# Designing a nanobody against a DUF35 protein

The target is a bacterial protein containing a DUF35 domain. Its site combines a helical face (L27, M31, Q34, E35, E38, N39), a strand running from E70 to P73, and nearby charged residues, including R41 and D69.

Target sequence: MTTERDYDKLLTVALDKAMPYDWSIGLHGSMFFQEIRENQRFVGIRCPKCNKVYVPPRRVCGPCYTEMDELVPLSDTGILRAFSTVNYPFIDPNTGGQRPVPYTYGYIQMDGADNIFSHIINETDVSKIEVGMRLKAVFKPKEEMQGHITDIIHFDIIS

Starting nanobody: QVQLVESGGGLVQTGDSLRLSCAASGRTISNDGMGWFRQAPGKERELVAAITSDGRLTYYADFAKGRFTISRDNAKNMLYLRMSSLKPEDTAVYYCAAAERKSLMLKEERYDYWGQGTQVTVSS

Predicted complex (target, then binder):
């Protein structure tokens, strides 16, 4: 029927559109990129009602309709929960441009966070990728960082 | 009984530097997120800077970025604010605050313990 790749592409596009690129404007986005630049790790934000930790930080917990203000330092590692390898030259949701194919988008639960963070995985051979694998972020050199999601180059598989 | 005591305030001139200190007693703050707040006459109290319990994450209000540095010494149970390039609009009472959480808190109502404040006055 449909190949796993074709189905995964549709899922990837839908999920990426749920996290607008411009959310980085303001305090919460500023803190996220500051932590990446200064310490090469992630920061999340905790909801005071449900205690869920979201990465990247955002102003409001959607389910609770509650403003969040508790910033939580995280690491640079996570676990792969789903992935999709893209073989058609679609618009890259992280850059707004066309990315050379093939590339793999991962749906990553960062250690200590309760939501999904999506980004490029540094592996395009589907046979080498399994849900449950451990991942580690790879960052641009500090002098090349621009306060943008592409400051995270990709995630490496580490186990 | 928990007590936070600020010191290091005073009258200075525009362009000067000051270092505020906050000594904690009755509680070890090594597990507390900490913050500096300020309140100018007729204004609401506002966050100046905040820091996690282990010092790994810091926040600065826009007016403080590049001029102020928050730091802590958990071995001495102390919090600090180094202020440089001071301006008349920095004139305020500065408060030290601690939260019973390790994380960084942005809103004053999240802080459980407060000092009495130290006056900083910057003349032109």
């Amino acid at each position: 029927m449909t190949t796993e790749r074709d189905y995964d592409k549709l899922l990837t596009v839908a999920l990426d559109k749920a996290m607008p690129y411009d959310w980085s404007i303001g305090l919460h986005g500023s803190m996220f990129f500051q932590e990446i630049r200064e310490n090469q790790r992630f920061v999340g934000i905790r909801c005071p009602k449900c205690n869920k930790v979201y990465v990247p930080p955002r102003r409001v917990c959607g389910p609770c309709y509650t403003e969040m203000d508790e910033l939580v330092p995280l690491s640079d590692t996570g676990i792969l929960r789903a992935f999709s390898t893209v073989n058609y030259p679609f618009i890259d949701p992280n850059t707004g441009g066309q990315r050379p194919v093939p590339y793999t988008y991962g749906y990553i639960q960062m250690d200590g966070a309760d939501n999904i963070f999506s980004h490029i995985i540094n592996e395009t051979d589907v046979s080498k990728i399994e849900v449950g694998m451990r991942l580690k972020a790879v960052f641009k050199p500090k002098e090349e960082m621009q306060g943008h999601i592409t400051d995270i180059i990709h995630f490496d598989i580490i186990s | 009984q928990v007590q936070l005591v600020e010191s290091g305030g005073g009258l200075v001139q525009t362009g000067d530097s000051l270092r505020l200190s906050c000594a904690a007693s009755g509680r070890t703050i090594s597990n507390d997120g900490m913050g500096w707040f300020r309140q100018a006459p007729g204004k609401e109290r506002e966050l100046v800077a905040a820091i996690t319990s282990d010092g790994r994450l810091t926040y600065y209000a826009d007016f403080a970025k590049g001029r102020f540095t928050i730091s802590r010494d958990n071995a001495k149970n102390m919090l600090y604010l180094r202020m440089s390039s001071l301006k008349p609009e920095d004139t305020a009472v500065y408060y030290c605050a601690a939260a019973e959480r390790k994380s960084l808190m942005l809103k004053e109502e999240r802080y459980d313990y407060w000092g009495q404040g130290t006056q900083v006055t910057v003349s032109s």

Numbering runs sequentially along each chain, without an antibody scheme. All structures and binding outcomes here are computed, and none has been measured.

The binder's CDR2 (the region around positions 52–59) meets the helical face and R41, while its CDR3 (around 101–110) lies along target D69–L71. Each round makes one or two swaps in the current lead, initially the starting nanobody, and is judged against it.

## The two binding loops

Round 1 tries R56H/L106H, and predicted affinity is lower. In the lead, R56 makes backbone hydrogen bonds to target N39 and R41, and L106 rests against target L27, D69 and L71. Histidine may be too polar for that partly greasy patch, but the variant cannot be placed reliably and neither swap is tested alone.

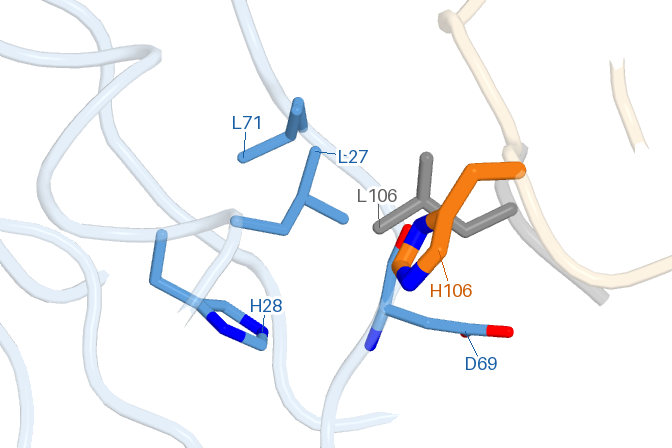
L106H beside target L27, H28, D69 and L71, with the old side chain gray, the new one orange and target residues blue. These views use one predicted model apiece and draw its polar contacts as dashes; the description keeps to bonds found in a majority of the models.

Round 2 introduces S103A/R110Q, which is predicted to destabilize the complex. S103 hydrogen-bonds to target E70, and R110 forms salt bridges with target D69 and E70. No dependable model emerges, but removing a hydroxyl and a positive charge plausibly deprives these acids of partners.

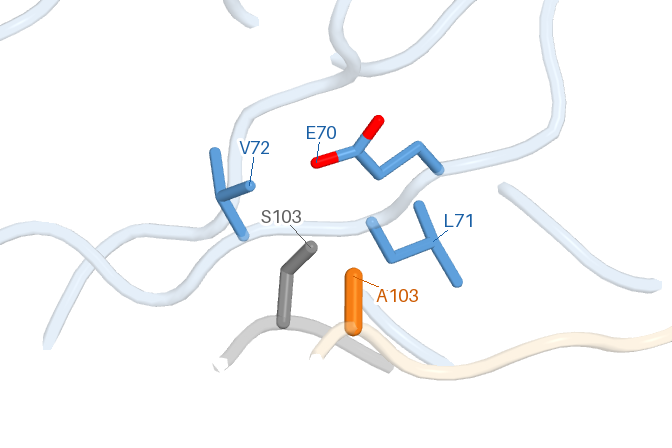
S103A with target E70, L71 and V72.

With T58W/L104I in round 3, predicted affinity is higher. W58 keeps the backbone hydrogen bond to target Q34, and its broad ring also reaches target E38. I104 preserves leucine's contact and backbone pairing with target L71. Binder T52 and S103 newly touch target P73 and V72, respectively. Extra buried surface may explain the gain, though the swaps share the credit. Both enter the current lead.

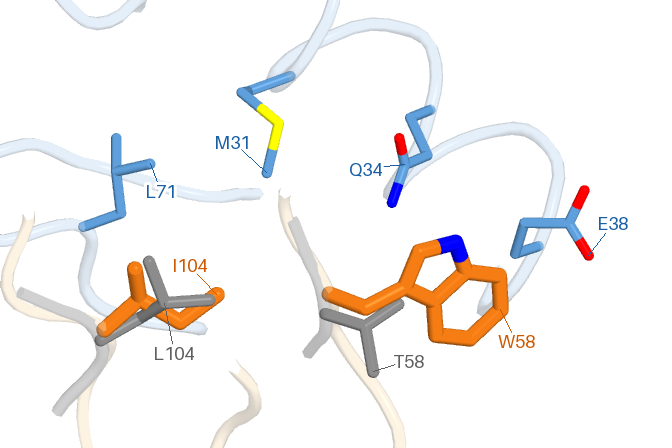
T58W and L104I with target M31, Q34, E38 and L71.

Round 4, W58M/I104P, is predicted to destabilize the complex greatly, and its binding arrangement is uncertain. Methionine gives up the ring that meets target E38. Proline has no backbone NH and restricts the chain, so it could disrupt pairing with target L71.

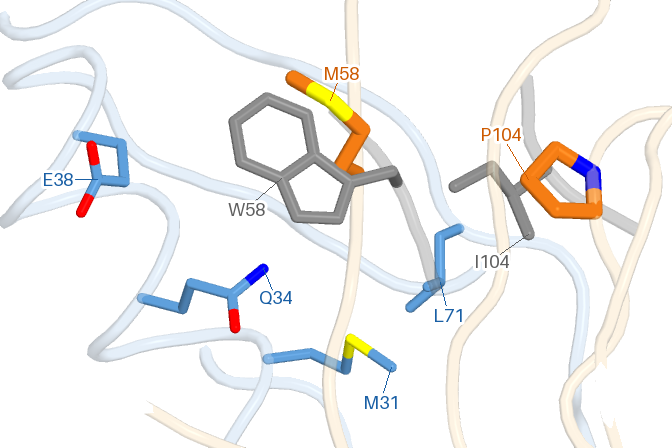
W58M and I104P with target M31, Q34, E38 and L71.

For L57Y/R110L in round 5, predicted affinity is much lower. The lead's L57 sits among target M31, E35 and P73, where tyrosine may be too bulky. Leucine at 110 cannot form salt bridges with target D69 and E70. Without a trustworthy model, both explanations are tentative.

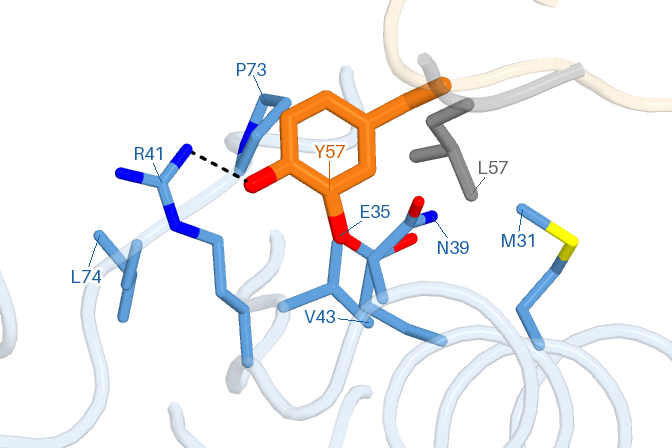
L57Y with target M31, E35, N39, R41, V43, P73 and L74.

Round 6 brings K102E/M105L and is predicted to stabilize the complex substantially. Neither residue at 102 holds a steady target contact, and L105 lies against target E70 as methionine did. Binder R110 gains contact with target D69, while binder L106 and K107 each lose a backbone hydrogen bond to it. These changes do not explain so large a gain. Both swaps are carried forward.

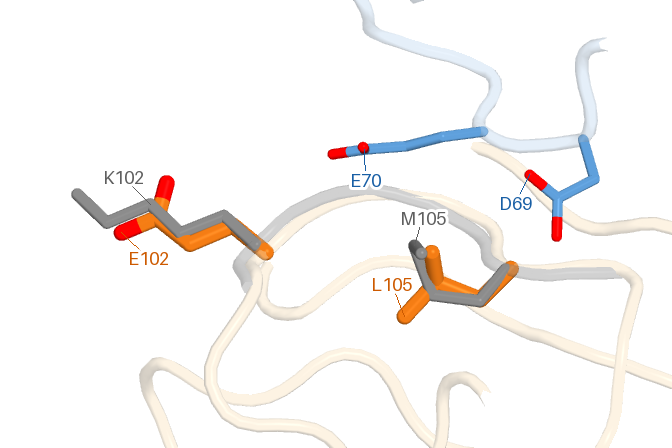
K102E and M105L with target D69 and E70.

## CDR2 and the helical face

In round 7, R56Y/L57F makes predicted affinity much lower. The backbone hydrogen bond from position 56 moves from target N39 to R41. F57 keeps leucine's contacts and adds target V43 and L71, but binder D54 loses its salt bridge to target R41, and binder S103 and R110 each lose a contact. The rings may displace their neighbours, so touching more of the target need not help.

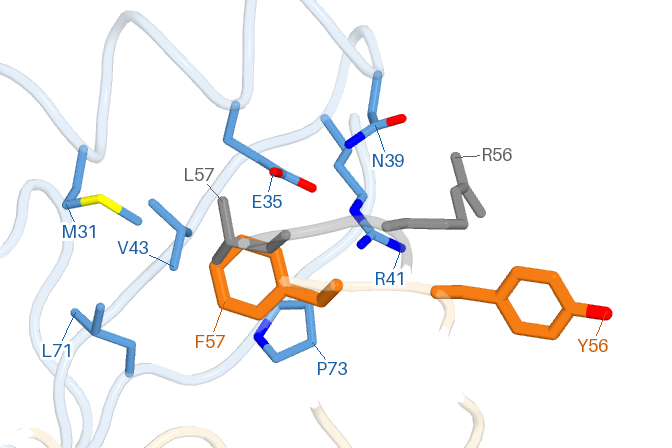
R56Y and L57F with target M31, E35, N39, R41, V43, L71 and P73.

Round 8 tests T52A/Y59H, and the complex is predicted to be far less stable. A52 no longer reaches target P73. H59 still meets target L27 and M31, but its smaller, more polar ring may suit these hydrophobic side chains less well than tyrosine. Either swap could be responsible.

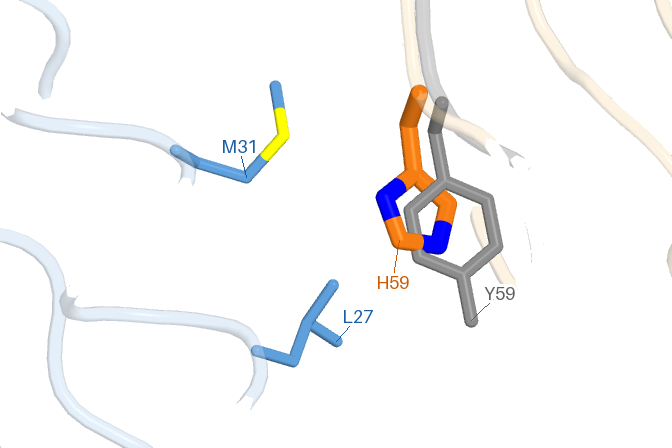
Y59H with target L27 and M31.

Round 9 makes the single swap L57S, which is predicted to stabilize the complex. Serine trades leucine's contacts with target M31, E35 and P73 for hydrogen bonds to target E35 and R41. A small hydroxyl group appears to suit these charged neighbours, even though two salt bridges disappear: binder D54 to target R41, and binder R110 to target E70. S57 joins the current lead.

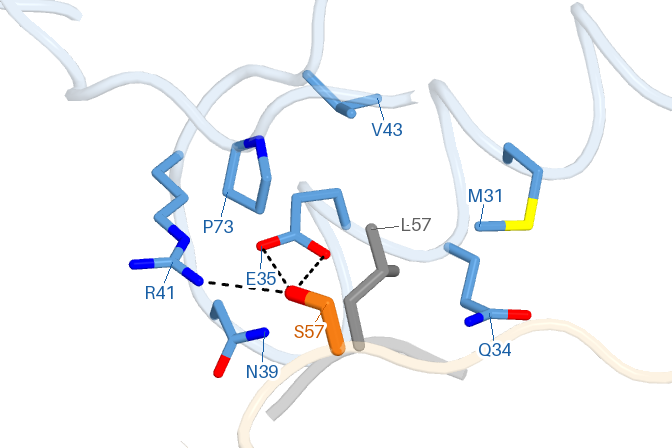
L57S with target M31, Q34, E35, N39, R41, V43 and P73.

After S57Y/Y59F in round 10, predicted affinity is far lower, and the binder has no reliable placement. Tyrosine probably cannot put its hydroxyl where serine's bonds to target E35 and R41. F59 retains a ring that could meet target L27 and M31, and the cost of its missing hydroxyl cannot be separated out.

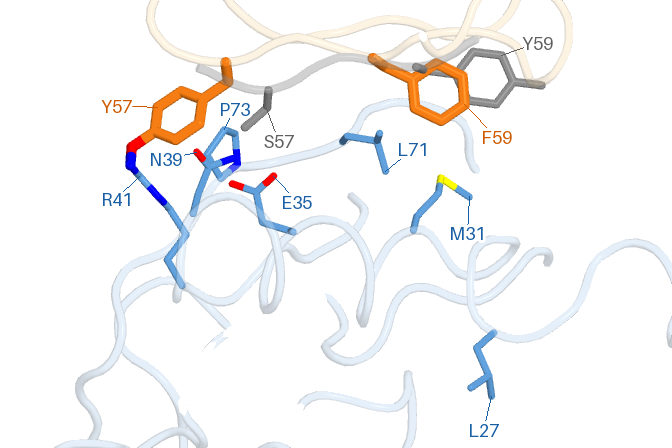
S57Y and Y59F with target L27, M31, E35, N39, R41, L71 and P73.

## The strand edge and its surroundings

Round 11, L105I/L106S, is predicted to destabilize the complex strongly. I105 still touches target E70. S106 hydrogen-bonds to target D69 but gives up leucine's backbone pairing with it and the contacts with target L27 and L71. Unlike at 57, a new hydrogen bond seems poor compensation here, although I105 may also contribute.

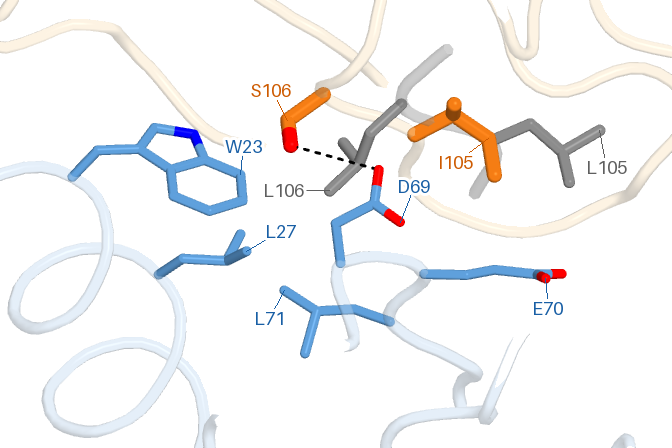
L105I and L106S with target W23, L27, D69, E70 and L71.

Round 12 combines R56L/L106Y, and predicted affinity drops steeply. The binder shifts, and neither new residue keeps a steady target contact. Position 56 loses its hydrogen bond to target N39, and 106 leaves target L27, D69 and L71, suggesting that the original fit cannot accommodate this pair.

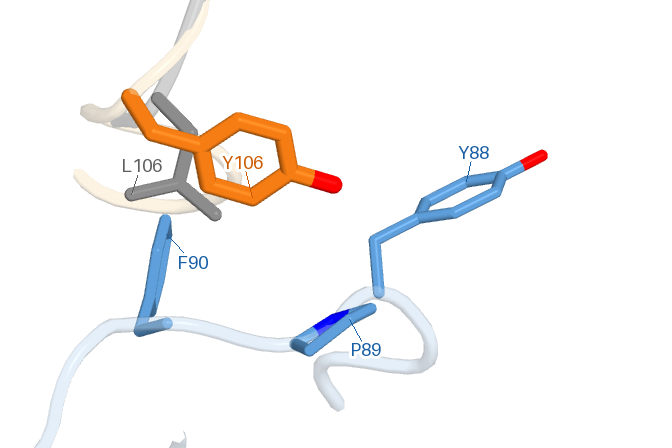
L106Y with target Y88, P89 and F90, the old binder laid onto the new pose.

With T52I/L105I in round 13, predicted affinity is much lower. The two isoleucines keep the existing contacts with target P73 and E70, respectively. Binder R110 regains its salt bridge to target E70, but binder W58 loses target E38 and binder S103 loses target V72. Altered side-chain shapes may nudge both loops out of place.

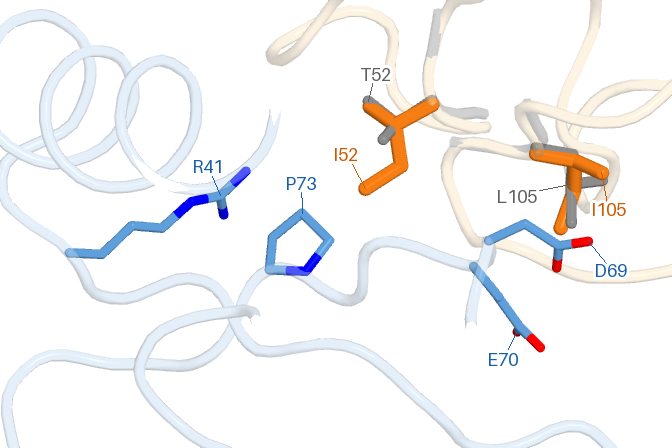
T52I and L105I with target R41, D69, E70 and P73.

Round 14 uses S57Y/I104L, which is predicted to weaken the complex greatly and yields no credible arrangement. Leucine at 104 paired with target L71 in the starting design, so suspicion falls more on tyrosine replacing serine's hydrogen bonds to target E35 and R41.

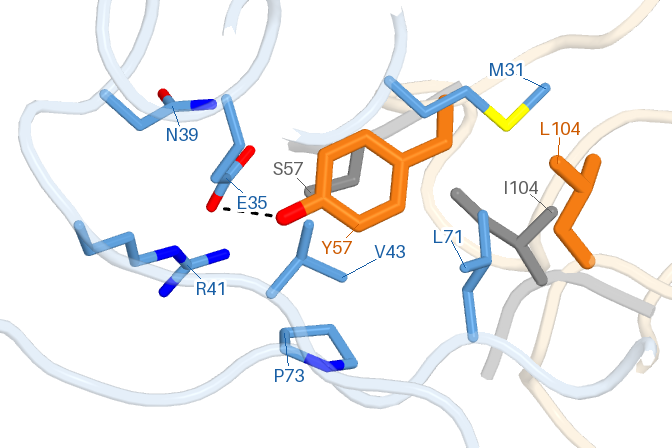
S57Y and I104L with target M31, E35, N39, R41, V43, L71 and P73.

For S103D/L106P in round 15, predicted affinity is far lower. The binder moves, and D103 places a negative charge beside target E70, where serine made a hydrogen bond. P106 still touches target L27 and D69, but loses L71 and the backbone pairing with D69. Repulsion and proline's missing NH could both matter.

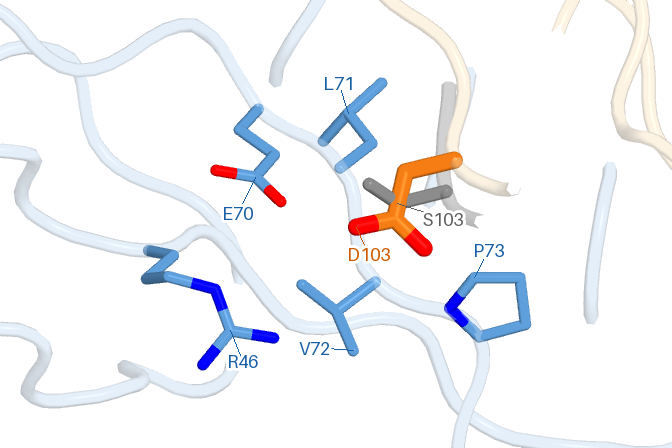
S103D with target R46, E70, L71, V72 and P73.

Round 16 tests L106Y alone, and it is predicted to destabilize the complex severely. This swap could therefore account for round 12 by itself. The variant's position is uncertain, but the space among target L27, D69 and L71 probably fits leucine better than a long, rigid ring.

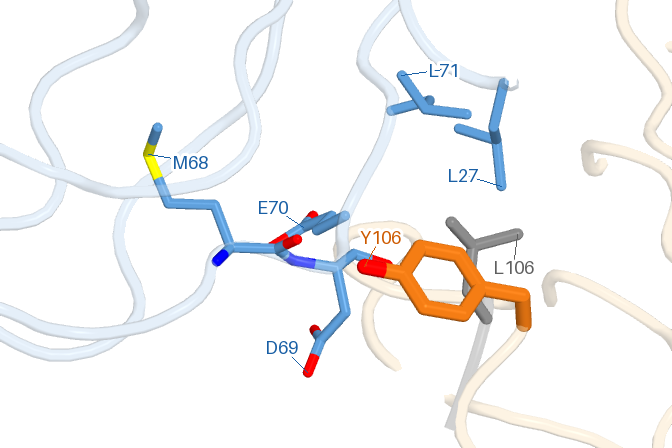
L106Y with target L27, M68, D69, E70 and L71, the variant laid onto the earlier design's pose.

In round 17, R56F/L105V gives lower predicted affinity. F56 keeps the backbone hydrogen bond to target N39 and removes a positive charge near target R41, while V105 still touches target E70. CDR3 regains polar bonds to target D69 and E70, but binder L106 loses target L71. That hydrophobic contact may matter more than the recovered bonds.

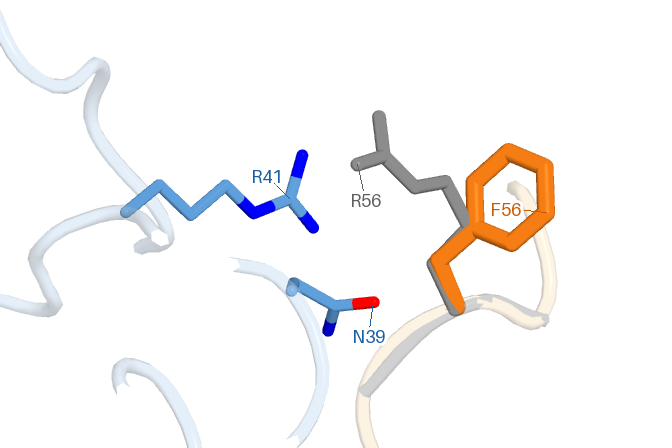
R56F with target N39 and R41.

## The whole interface

The best design overall is the lead from round 9, carrying L57S/T58W/K102E/L104I/M105L. Its predicted affinity is much higher than the starting nanobody's, and its interface is modelled with confidence.

Final nanobody: QVQLVESGGGLVQTGDSLRLSCAASGRTISNDGMGWFRQAPGKERELVAAITSDGRSWYYADFAKGRFTISRDNAKNMLYLRMSSLKPEDTAVYYCAAAERESILLKEERYDYWGQGTQVTVSS

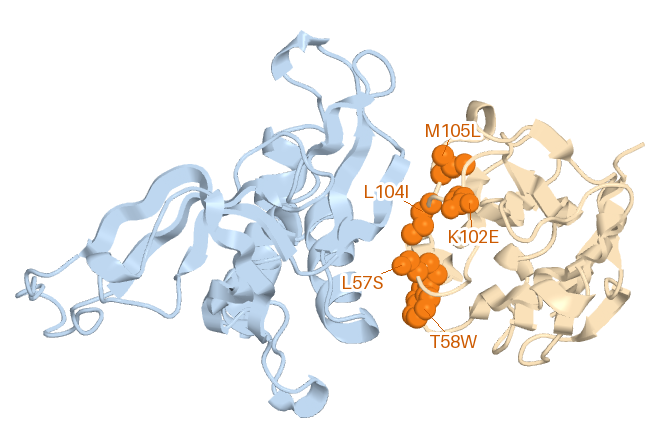
The final complex, with the target pale blue, the binder pale orange and side chains that differ from the start as orange spheres.

In CDR3, the predictions favor backbone pairing from binder I104 to target L71 and from binder L106 to target D69. Leucine at 106 also covers target L27 and L71, and every variant replacing it fares worse. Around the target's acidic D69 and E70, the favored design has a hydroxyl at binder 103, leucine at 105, and arginines at 101 and 110.

In CDR2, the predictions favor a small polar side chain at 57 for target E35 and R41. It is flanked by R56, whose backbone bonds to target N39, and W58, which spans target Q34 and E38. Binder Y59 covers target L27 and M31, and binder T52 meets target P73.

They disfavor aromatic rings at binder 57 and 106, proline at 104 or 106, an acid at 103, branching next to the backbone at 105, and loss of the charge at 110. Apart from L57S and L106Y, these preferences rest on paired swaps or modelled contacts and are correspondingly less certain.